Designing a minibinder for a lipocalin-like protein

The surface covered by this binder is mostly loop, with a small stretch of strand, and mixes aromatic, polar and charged side chains. It belongs to a lipocalin-like domain-containing protein from unidentified eubacterium SCB49. The binder has 64 residues and presents two helices. All structures here are computed, and every verdict on binding comes from a prediction about the interface, with nothing measured.

Target sequence: MKNVIILLMMSLLFIGCNGDDDATTPTEDTEVSLLGTWRFIEFRTSNDTGSNSGSEPTWDEIESENTISFFPNNTITSNSRSLCAVVTYMGSEPTSGVYNLVDFTYTSNDCANPDHKYPFTQTDSILVIRYPHNGIAECKFKKIADLEE

Starting binder: SIDEVHIALSNIAVELTVIHQKLLKIKNKSEDTLEAIKEVEKIQKEHEEFTFAVMKALREAENQ

Structure prediction before any mutation:
């Protein structure tokens, strides 16, 4: 009995897909909706812009209340500036933009470059956004709530 | 180019966030450390405002 639950948790940790150690047992729902709210949990950066393909930066845990939310009308929002930049302070006003699922990018007129397309990738309860950088600058978000209604 | 300036400004924002997170992870924070965290947050906000102003000016200049 104990061993089955521990093995499931250990395999998730072994894969490195689970950054949350809240001992949450996976449910039968194997598909996590993009729609809903995601909290900023990890960040990674590297100034290696060259051909050193074997050197990916590690994820650093961060302390932030910044969130990103996806809505059915192709609207993406944030309670902060995390749509636009790698930031860990809380902005004074929320921001918004438009995402599309053809190329998995969003843009925002609230950002300094409204034409810049921010790539995002969802894997289960993990969302990663790539930011402008001469190397790697990526933020990892974890699903915290489904869309209400 | 405008894109090169955007990348350069974003590189700076990333480094400010690295500094911010290193300060937040200090155990048993002194008053000086707490004040430094507040100062970094102020700089992060000012840098974003600066980024907005620079990019706006460059886009306006090139679209004229």
């Amino acid at each position: 009995m104990k061993n089955v639950i521990i093995l499931l948790m250990m395999s998730l940790l072994f894969i490195g897909c689970n950054g949350d150690d809240d001992a949450t047992t996976p449910t039968e729902d194997t598909e996590v909706s993009l729609l809903g709210t995601w909290r900023f949990i990890e960040f990674r950066t590297s100034n290696d812009t060259g051909s050193n393909s074997g050197s990916e930066p590690t994820w650093d845990e961060i302390e932030s209340e910044n969130t990103i939310s996806f809505f059915p009308n192709n609207t993406i929002t944030s309670n902060s500036r995390s749509l636009c930049a790698v930031v860990t302070y809380m902005g004074s006003e929320p921001t918004s933009g438009v995402y599309n699922l053809v190329d998995f990018t969003y843009t925002s007129n609230d950002c300094a470059n409204p034409d810049h397309k921010y790539p995002f990738t969802q894997t289960d309860s993990i969302l990663v956004i790539r930011y402008p950088h001469n190397g790697i600058a990526e933020c990892k978000f974890k699903k915290i709530a489904d869309l209400e209604e | 180019s405008i894109d090169e300036v955007h990348i350069a400004l974003s590189n700076i924002a990333v480094e400010l966030t690295v500094i911010h997170q290193k300060l937040l992870k200090i155990k048993n924070k002194s008053e000086d450390t707490l004040e430094a965290i507040k100062e970094v947050e102020k700089i992060q906000k000012e840098h974003e405002e600066f980024t907005f102003a620079v990019m706006k000016a460059l886009r306006e200049a090139e679209n004229q």

Each step makes one or more swaps in the parent sequence, the best binder so far. Only a predicted improvement replaces the parent. Residue names such as F43 belong to the target unless marked as the binder's.

Step 1. Problem: What happens with N to H at position 11, K to N at 25, Q to K at 44 and F to Y at 52? Solution: Predicted binding is about the same. Binder H11 adds a hydrogen bond to H133, and binder Y52 bonds to R81 and the D110 backbone. However, position 25 releases the E61 backbone and position 44 nearly leaves Y89, so gains and losses may cancel.

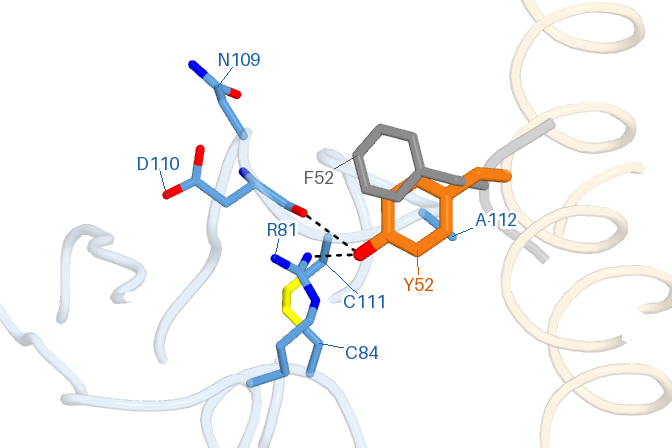
F to Y at position 52 near R81, D110, C111 and A112, with the old side chain gray, the new one orange and target residues blue. Dashes in these pictures mark polar contacts in a single prediction; some don't hold up in repeat predictions, and the text doesn't count them.

Step 2. Problem: Does E to L at position 39, in helix 2, matter? Solution: No real change in binding is expected. Neither side chain makes lasting contact with the target, which probably explains why exchanging charge for hydrocarbon counts for little.

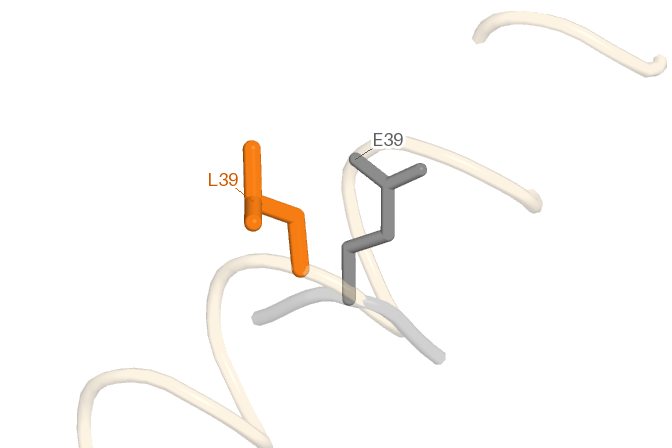
E to L at position 39, with no target residue close enough to draw.

Step 3. Problem: How does L to F at position 24, in helix 1, fare? Solution: The variant is expected to match the parent sequence. Leucine only grazes E63, and the larger ring does no more.

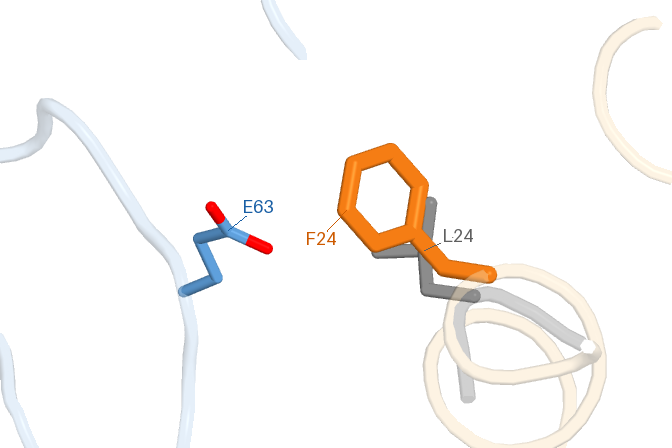
L to F at position 24 near E63.

Step 4. Problem: What follows from H to L at position 6, I to H at 7, T to V at 17 and R to N at 59? Solution: This is expected to be a weaker binder. Leucine and valine keep their packing but have no polar side-chain groups, and the hydrogen bonds to N113 and the V86 backbone disappear. Position 7 shifts from H133 and N134 to P132, while position 59 loosens from P114. Any of these could contribute.

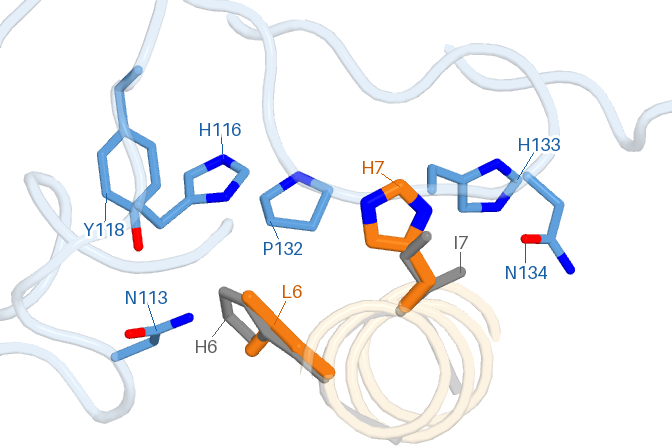
H to L at position 6 and I to H at 7 near N113, H116, P132, H133 and N134.

Step 5. Problem: What about H to R at position 6, Q to R at 21, E to M at 41 and R to D at 59? Solution: A much weaker binder is expected. Binder R21 gains a salt bridge to D60 but gives up I62 and T88. Position 6 loses H116, P132 and its hydrogen bond to N113, and position 59 leaves the target. Position 41 stays on Y89. The new charge pair seems too little to offset the losses.

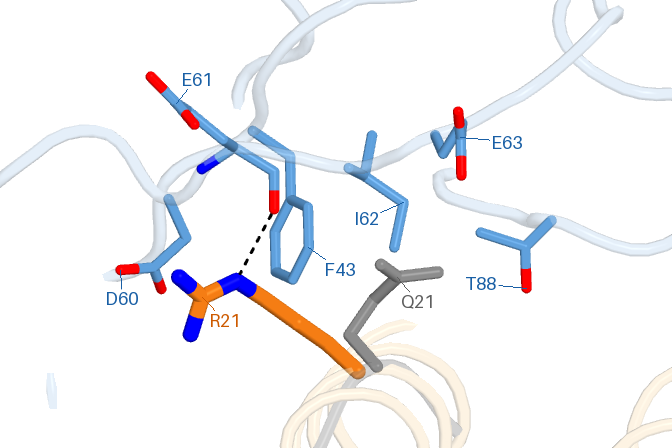
Q to R at position 21 near F43, D60, E61, I62 and T88.

Step 6. Problem: What does S to G at position 10, in helix 1, do? Solution: The prediction hardly moves. Serine rests on P132 and bonds to its backbone, whereas glycine only skims it. That bond appears dispensable, perhaps because binder N11 now packs against H133.

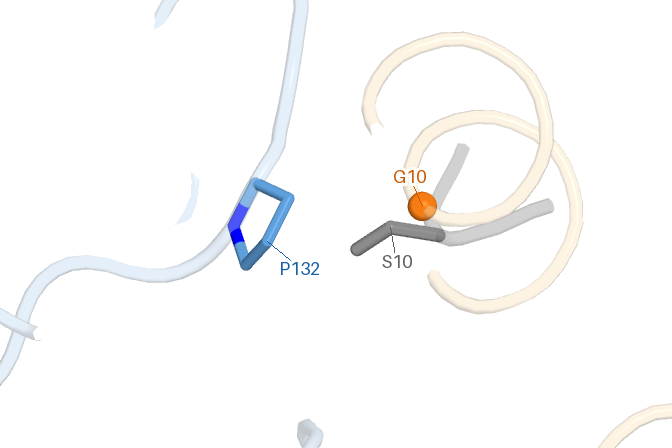
S to G at position 10 near P132.

Step 7. Problem: Does D to Q at position 3, early in helix 1, change anything? Solution: Expected binding stays level. Aspartate scarcely reaches N113, while the longer glutamine bonds to N113 and H116. Such bonds at the edge of an interface may be worth little more than the bonds to water they replace.

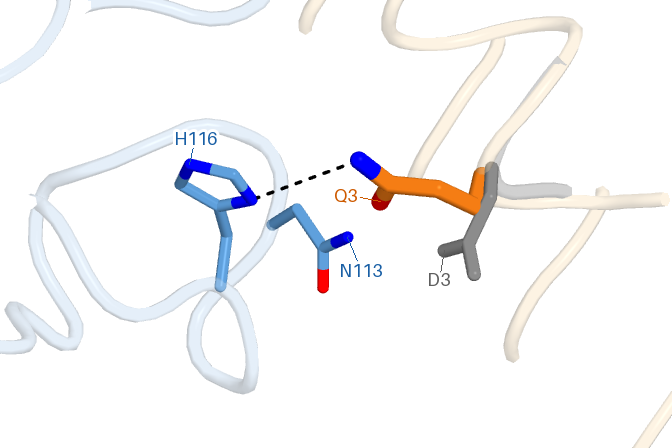
D to Q at position 3 near N113 and H116.

Step 8. Problem: What comes of H to E at position 6, S to L at 10, Q to Y at 44 and K to L at 45? Solution: The variant is expected to be a far weaker binder. Binder E6 keeps the bond to N113 but loses H116 and P132, and binder L10 no longer bonds to the P132 backbone. Positions 44 and 45 add contacts with V86, V87 and G91, though binder E48 stops bonding to Y89. Lost ring packing at position 6 is one plausible cause.

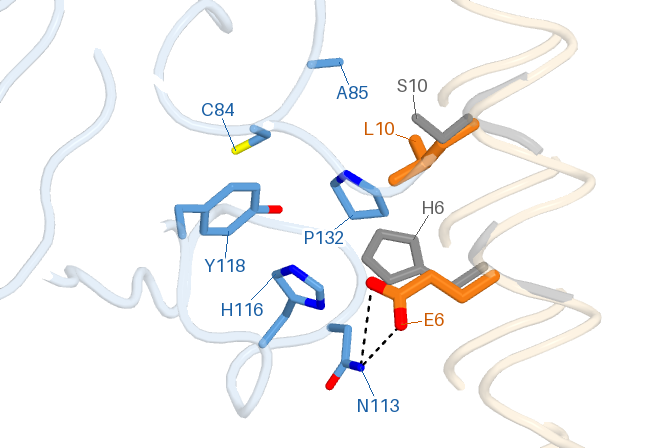
H to E at position 6 and S to L at 10 near N113, H116, Y118 and P132.

Step 9. Problem: How does M to A at position 55, in helix 2, compare? Solution: It is expected to be a weaker binder. Methionine lies across A112 and N113, but alanine reaches only A112, and binder H6 also loses its bond to N113. The long side chain probably helps seat this loop against both helices.

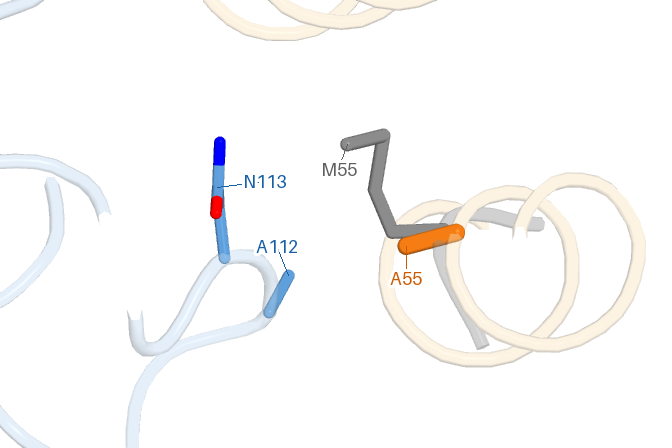
M to A at position 55 near A112 and N113.

Step 10. Problem: What is the effect of T to A at position 17, Q to M at 21, K to Y at 25 and F to A at 52? Solution: A far weaker binder is expected. The model cannot place this variant reliably, so its contacts are unknown. In the parent, these positions bond to V86, T88 and E61 and cover D110 to A112. Disturbing them together may remove too much support.

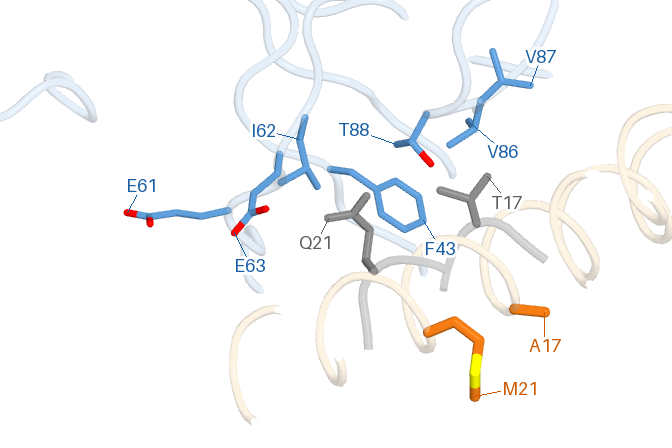
T to A at position 17 and Q to M at 21 near F43, I62, V86 and T88, with the variant laid onto the parent's pose.

Step 11. Problem: What does T to S at position 17, in helix 1, bring? Solution: This is expected to be a stronger binder, and it becomes the parent sequence. Serine keeps the V86 backbone bond and the T88 contact but sheds packing on F43 and V86. Binder H20 now meets Y89, and binder Q44 bonds to T88. Dropping a methyl group may let the helices settle better around this loop.

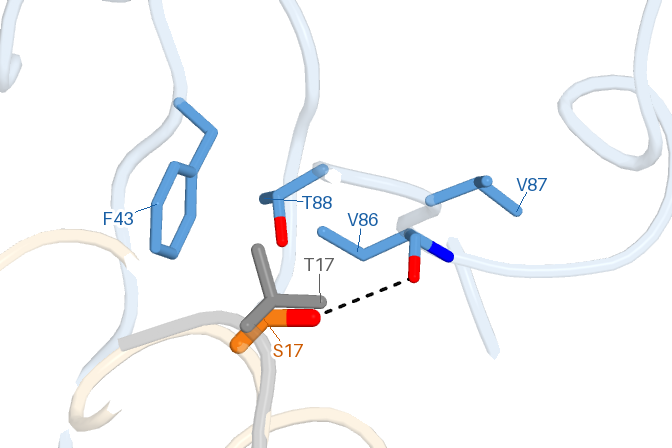
T to S at position 17 near F43, V86, V87 and T88.

Step 12. Problem: What happens with E to P at position 15, midway along helix 1? Solution: The expectation is a weaker binder. Only a glancing contact with N47 is lost, which explains little. Proline lacks the backbone NH that a helix needs, so it may distort the binder itself.

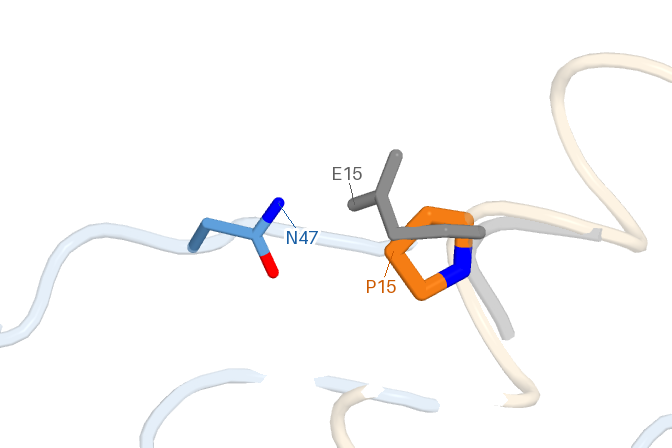
E to P at position 15 near N47.

Step 13. Problem: Does I to L at position 7 make a difference? Solution: Binding is predicted to be much as before. Leucine keeps H133 and trades N134 for P132, which binder H6 releases. Either hydrophobic shape seems to suit this loop.

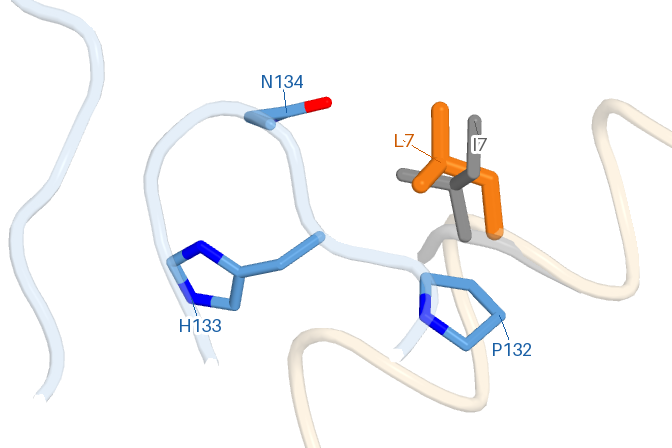
I to L at position 7 near P132, H133 and N134.

Step 14. Problem: What follows from H to D at position 6, K to V at 45, E to Y at 48 and M to N at 55? Solution: These swaps are expected to give a weaker binder. Binder D6 bonds to N113 but loses its packing, and position 55 withdraws from N113, as in step 9. Binder Y48 exchanges the R81 salt bridge for a D110 backbone bond, while position 45 stays on Y89. Thinner cover around N113 is a likely contributor.

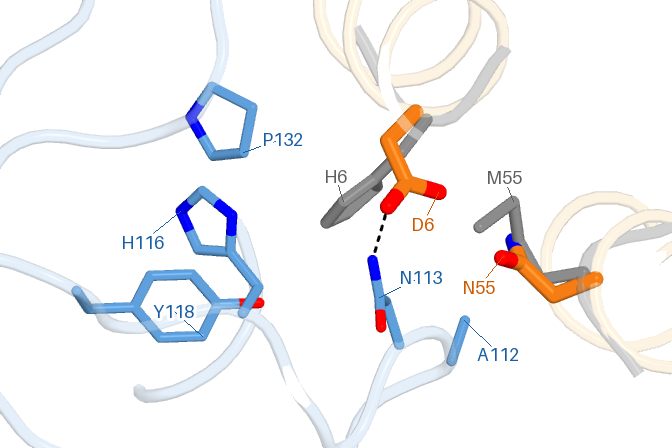
H to D at position 6 and M to N at 55 near A112, N113, H116 and P132.

Step 15. Problem: How do N to A at position 11, E to D at 15, S to R at 17 and K to R at 25 fare? Solution: A weaker binder is expected. Position 11 loses its N134 backbone bond, and position 15 drifts from N47. Binder R17 packs against F43, I62, V86 and T88 but drops the V86 backbone bond, and may crowd the loop. A salt bridge from binder R25 to D60 does not rescue the set.

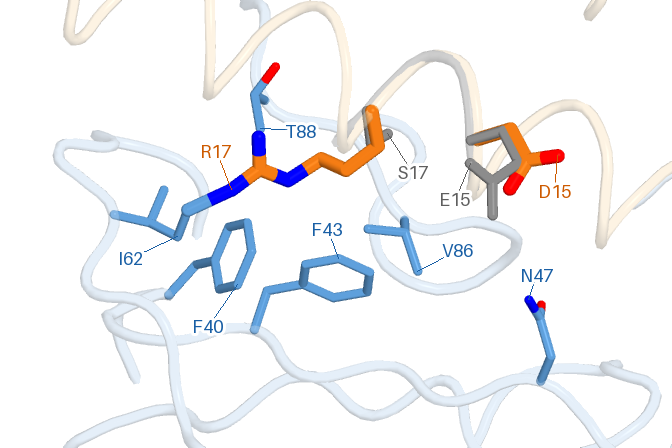
S to R at position 17 and E to D at 15 near F43, N47, I62, V86 and T88.

Step 16. Problem: What about H to W at position 6, I to T at 7, N to D at 11 and S to T at 17? Solution: This set is expected to make a much weaker binder. Binder W6 keeps the packing but not the N113 bond, and position 7 lets go of N134, although binder D11 adds bonds to H133 and N134. Threonine at 17 undoes step 11, which probably accounts for part of the decline.

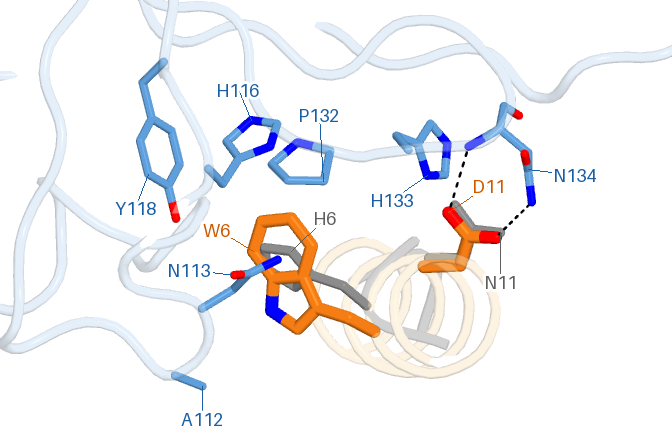
H to W at position 6 and N to D at 11 near N113, H116, P132, H133 and N134.

Step 17. Problem: What does E to S at position 15 do? Solution: Expected binding is essentially unchanged. The faint N47 contact vanishes here too, supporting the idea that proline's cost in step 12 comes from the helix backbone.

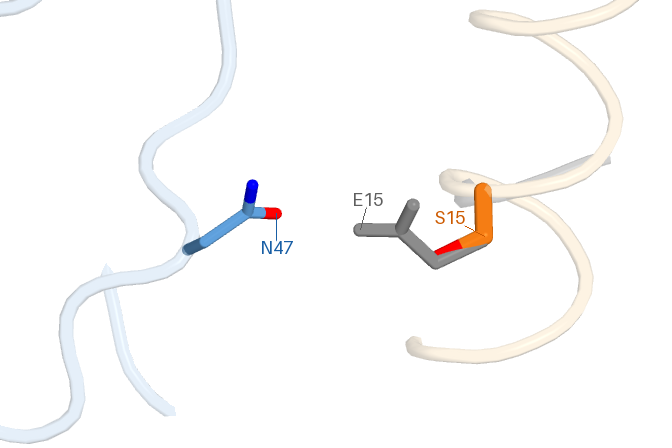
E to S at position 15 near N47.

Step 18. Problem: How does Q to V at position 21, in helix 1, compare? Solution: Variant and parent are expected to bind similarly. Valine keeps T88 but loses F43 and I62, and binder S10 and S17 lose their backbone bonds to P132 and V86. The contacts do not explain why this costs so little.

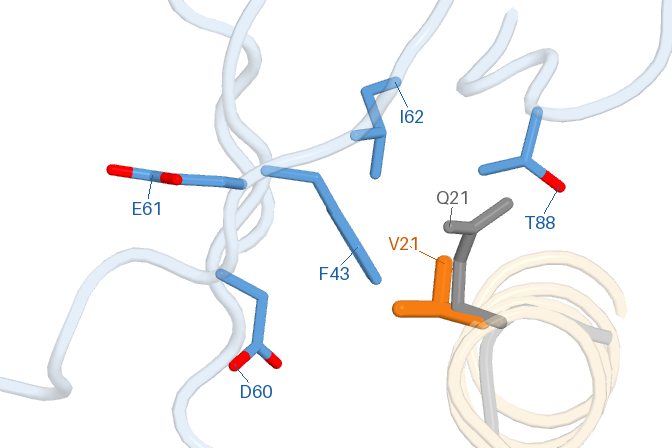
Q to V at position 21 near F43, I62 and T88.

Step 19. Problem: What comes of A to N at position 13, Q to V at 21, Q to M at 44 and F to H at 52? Solution: The result is expected to be a stronger binder and becomes the parent sequence. Position 13, previously out of contact, now bonds to the V86 backbone as binder S17 lets go. Binder V21 packs on I62 and T88, and binder M44 keeps Y89 without the T88 bond. Binder H52 bonds to R81 and retains C111 and A112. Valine alone is neutral in step 18, so the gain probably needs other swaps, but none can be singled out.

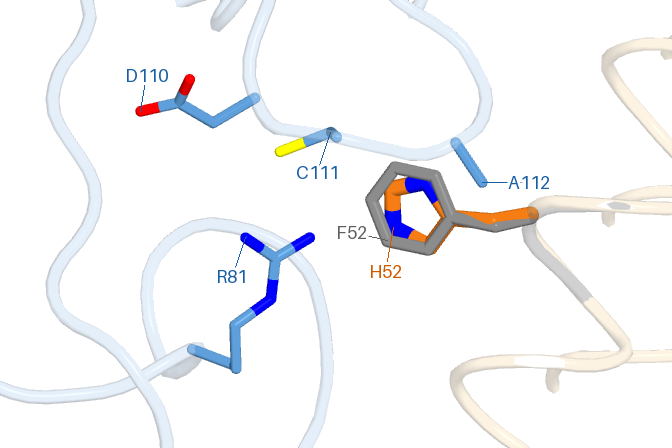
F to H at position 52 near R81, D110, C111 and A112.

The best design, from step 19, is expected to be a far stronger binder than the start, and its interface is modelled with confidence. It carries T to S at position 17 plus the four swaps of step 19.

Final binder: SIDEVHIALSNINVELSVIHVKLLKIKNKSEDTLEAIKEVEKIMKEHEEFTHAVMKALREAENQ

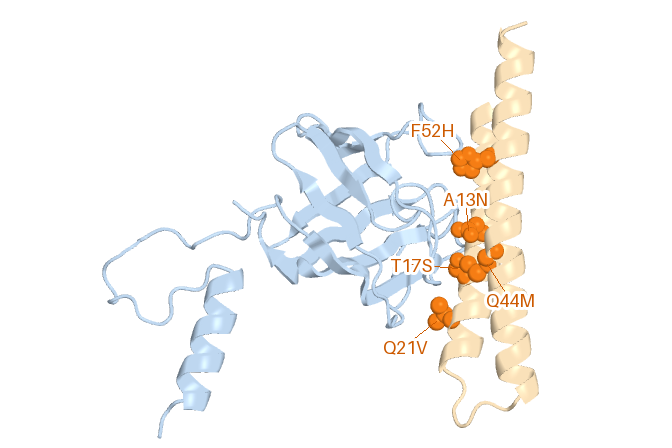
The final complex, with the target pale blue, the binder pale orange and side chains that differ from the start as orange spheres.

What does this target want? Along helix 1, the predictions favor histidine at position 6, which both bonds to N113 and packs on H116 and P132. Every variant replacing it fares worse, though always alongside other swaps. Position 7 accepts isoleucine or leucine near H133, and the valines at 14 and 18 cover F43. Around V86 and T88, the predictions favor a small serine at 17 and a hydrogen-bond donor for the V86 backbone, supplied in the best design by asparagine at 13. Histidine at 20 and valine at 21 sit against T88, and lysine at 25 reaches D60 and E61.

Along helix 2, the favored design surrounds Y89 with long side chains at 41, 44 and 45, meets R81 with glutamate at 48 and histidine at 52, and covers A112 to P114 with methionine at 55 and arginine at 59. The predictions argue against shortening position 55, putting proline in the middle of helix 1, or giving up established contacts for a D60 salt bridge. The single swaps tried at positions 3, 10, 24 and 39 make little predicted difference.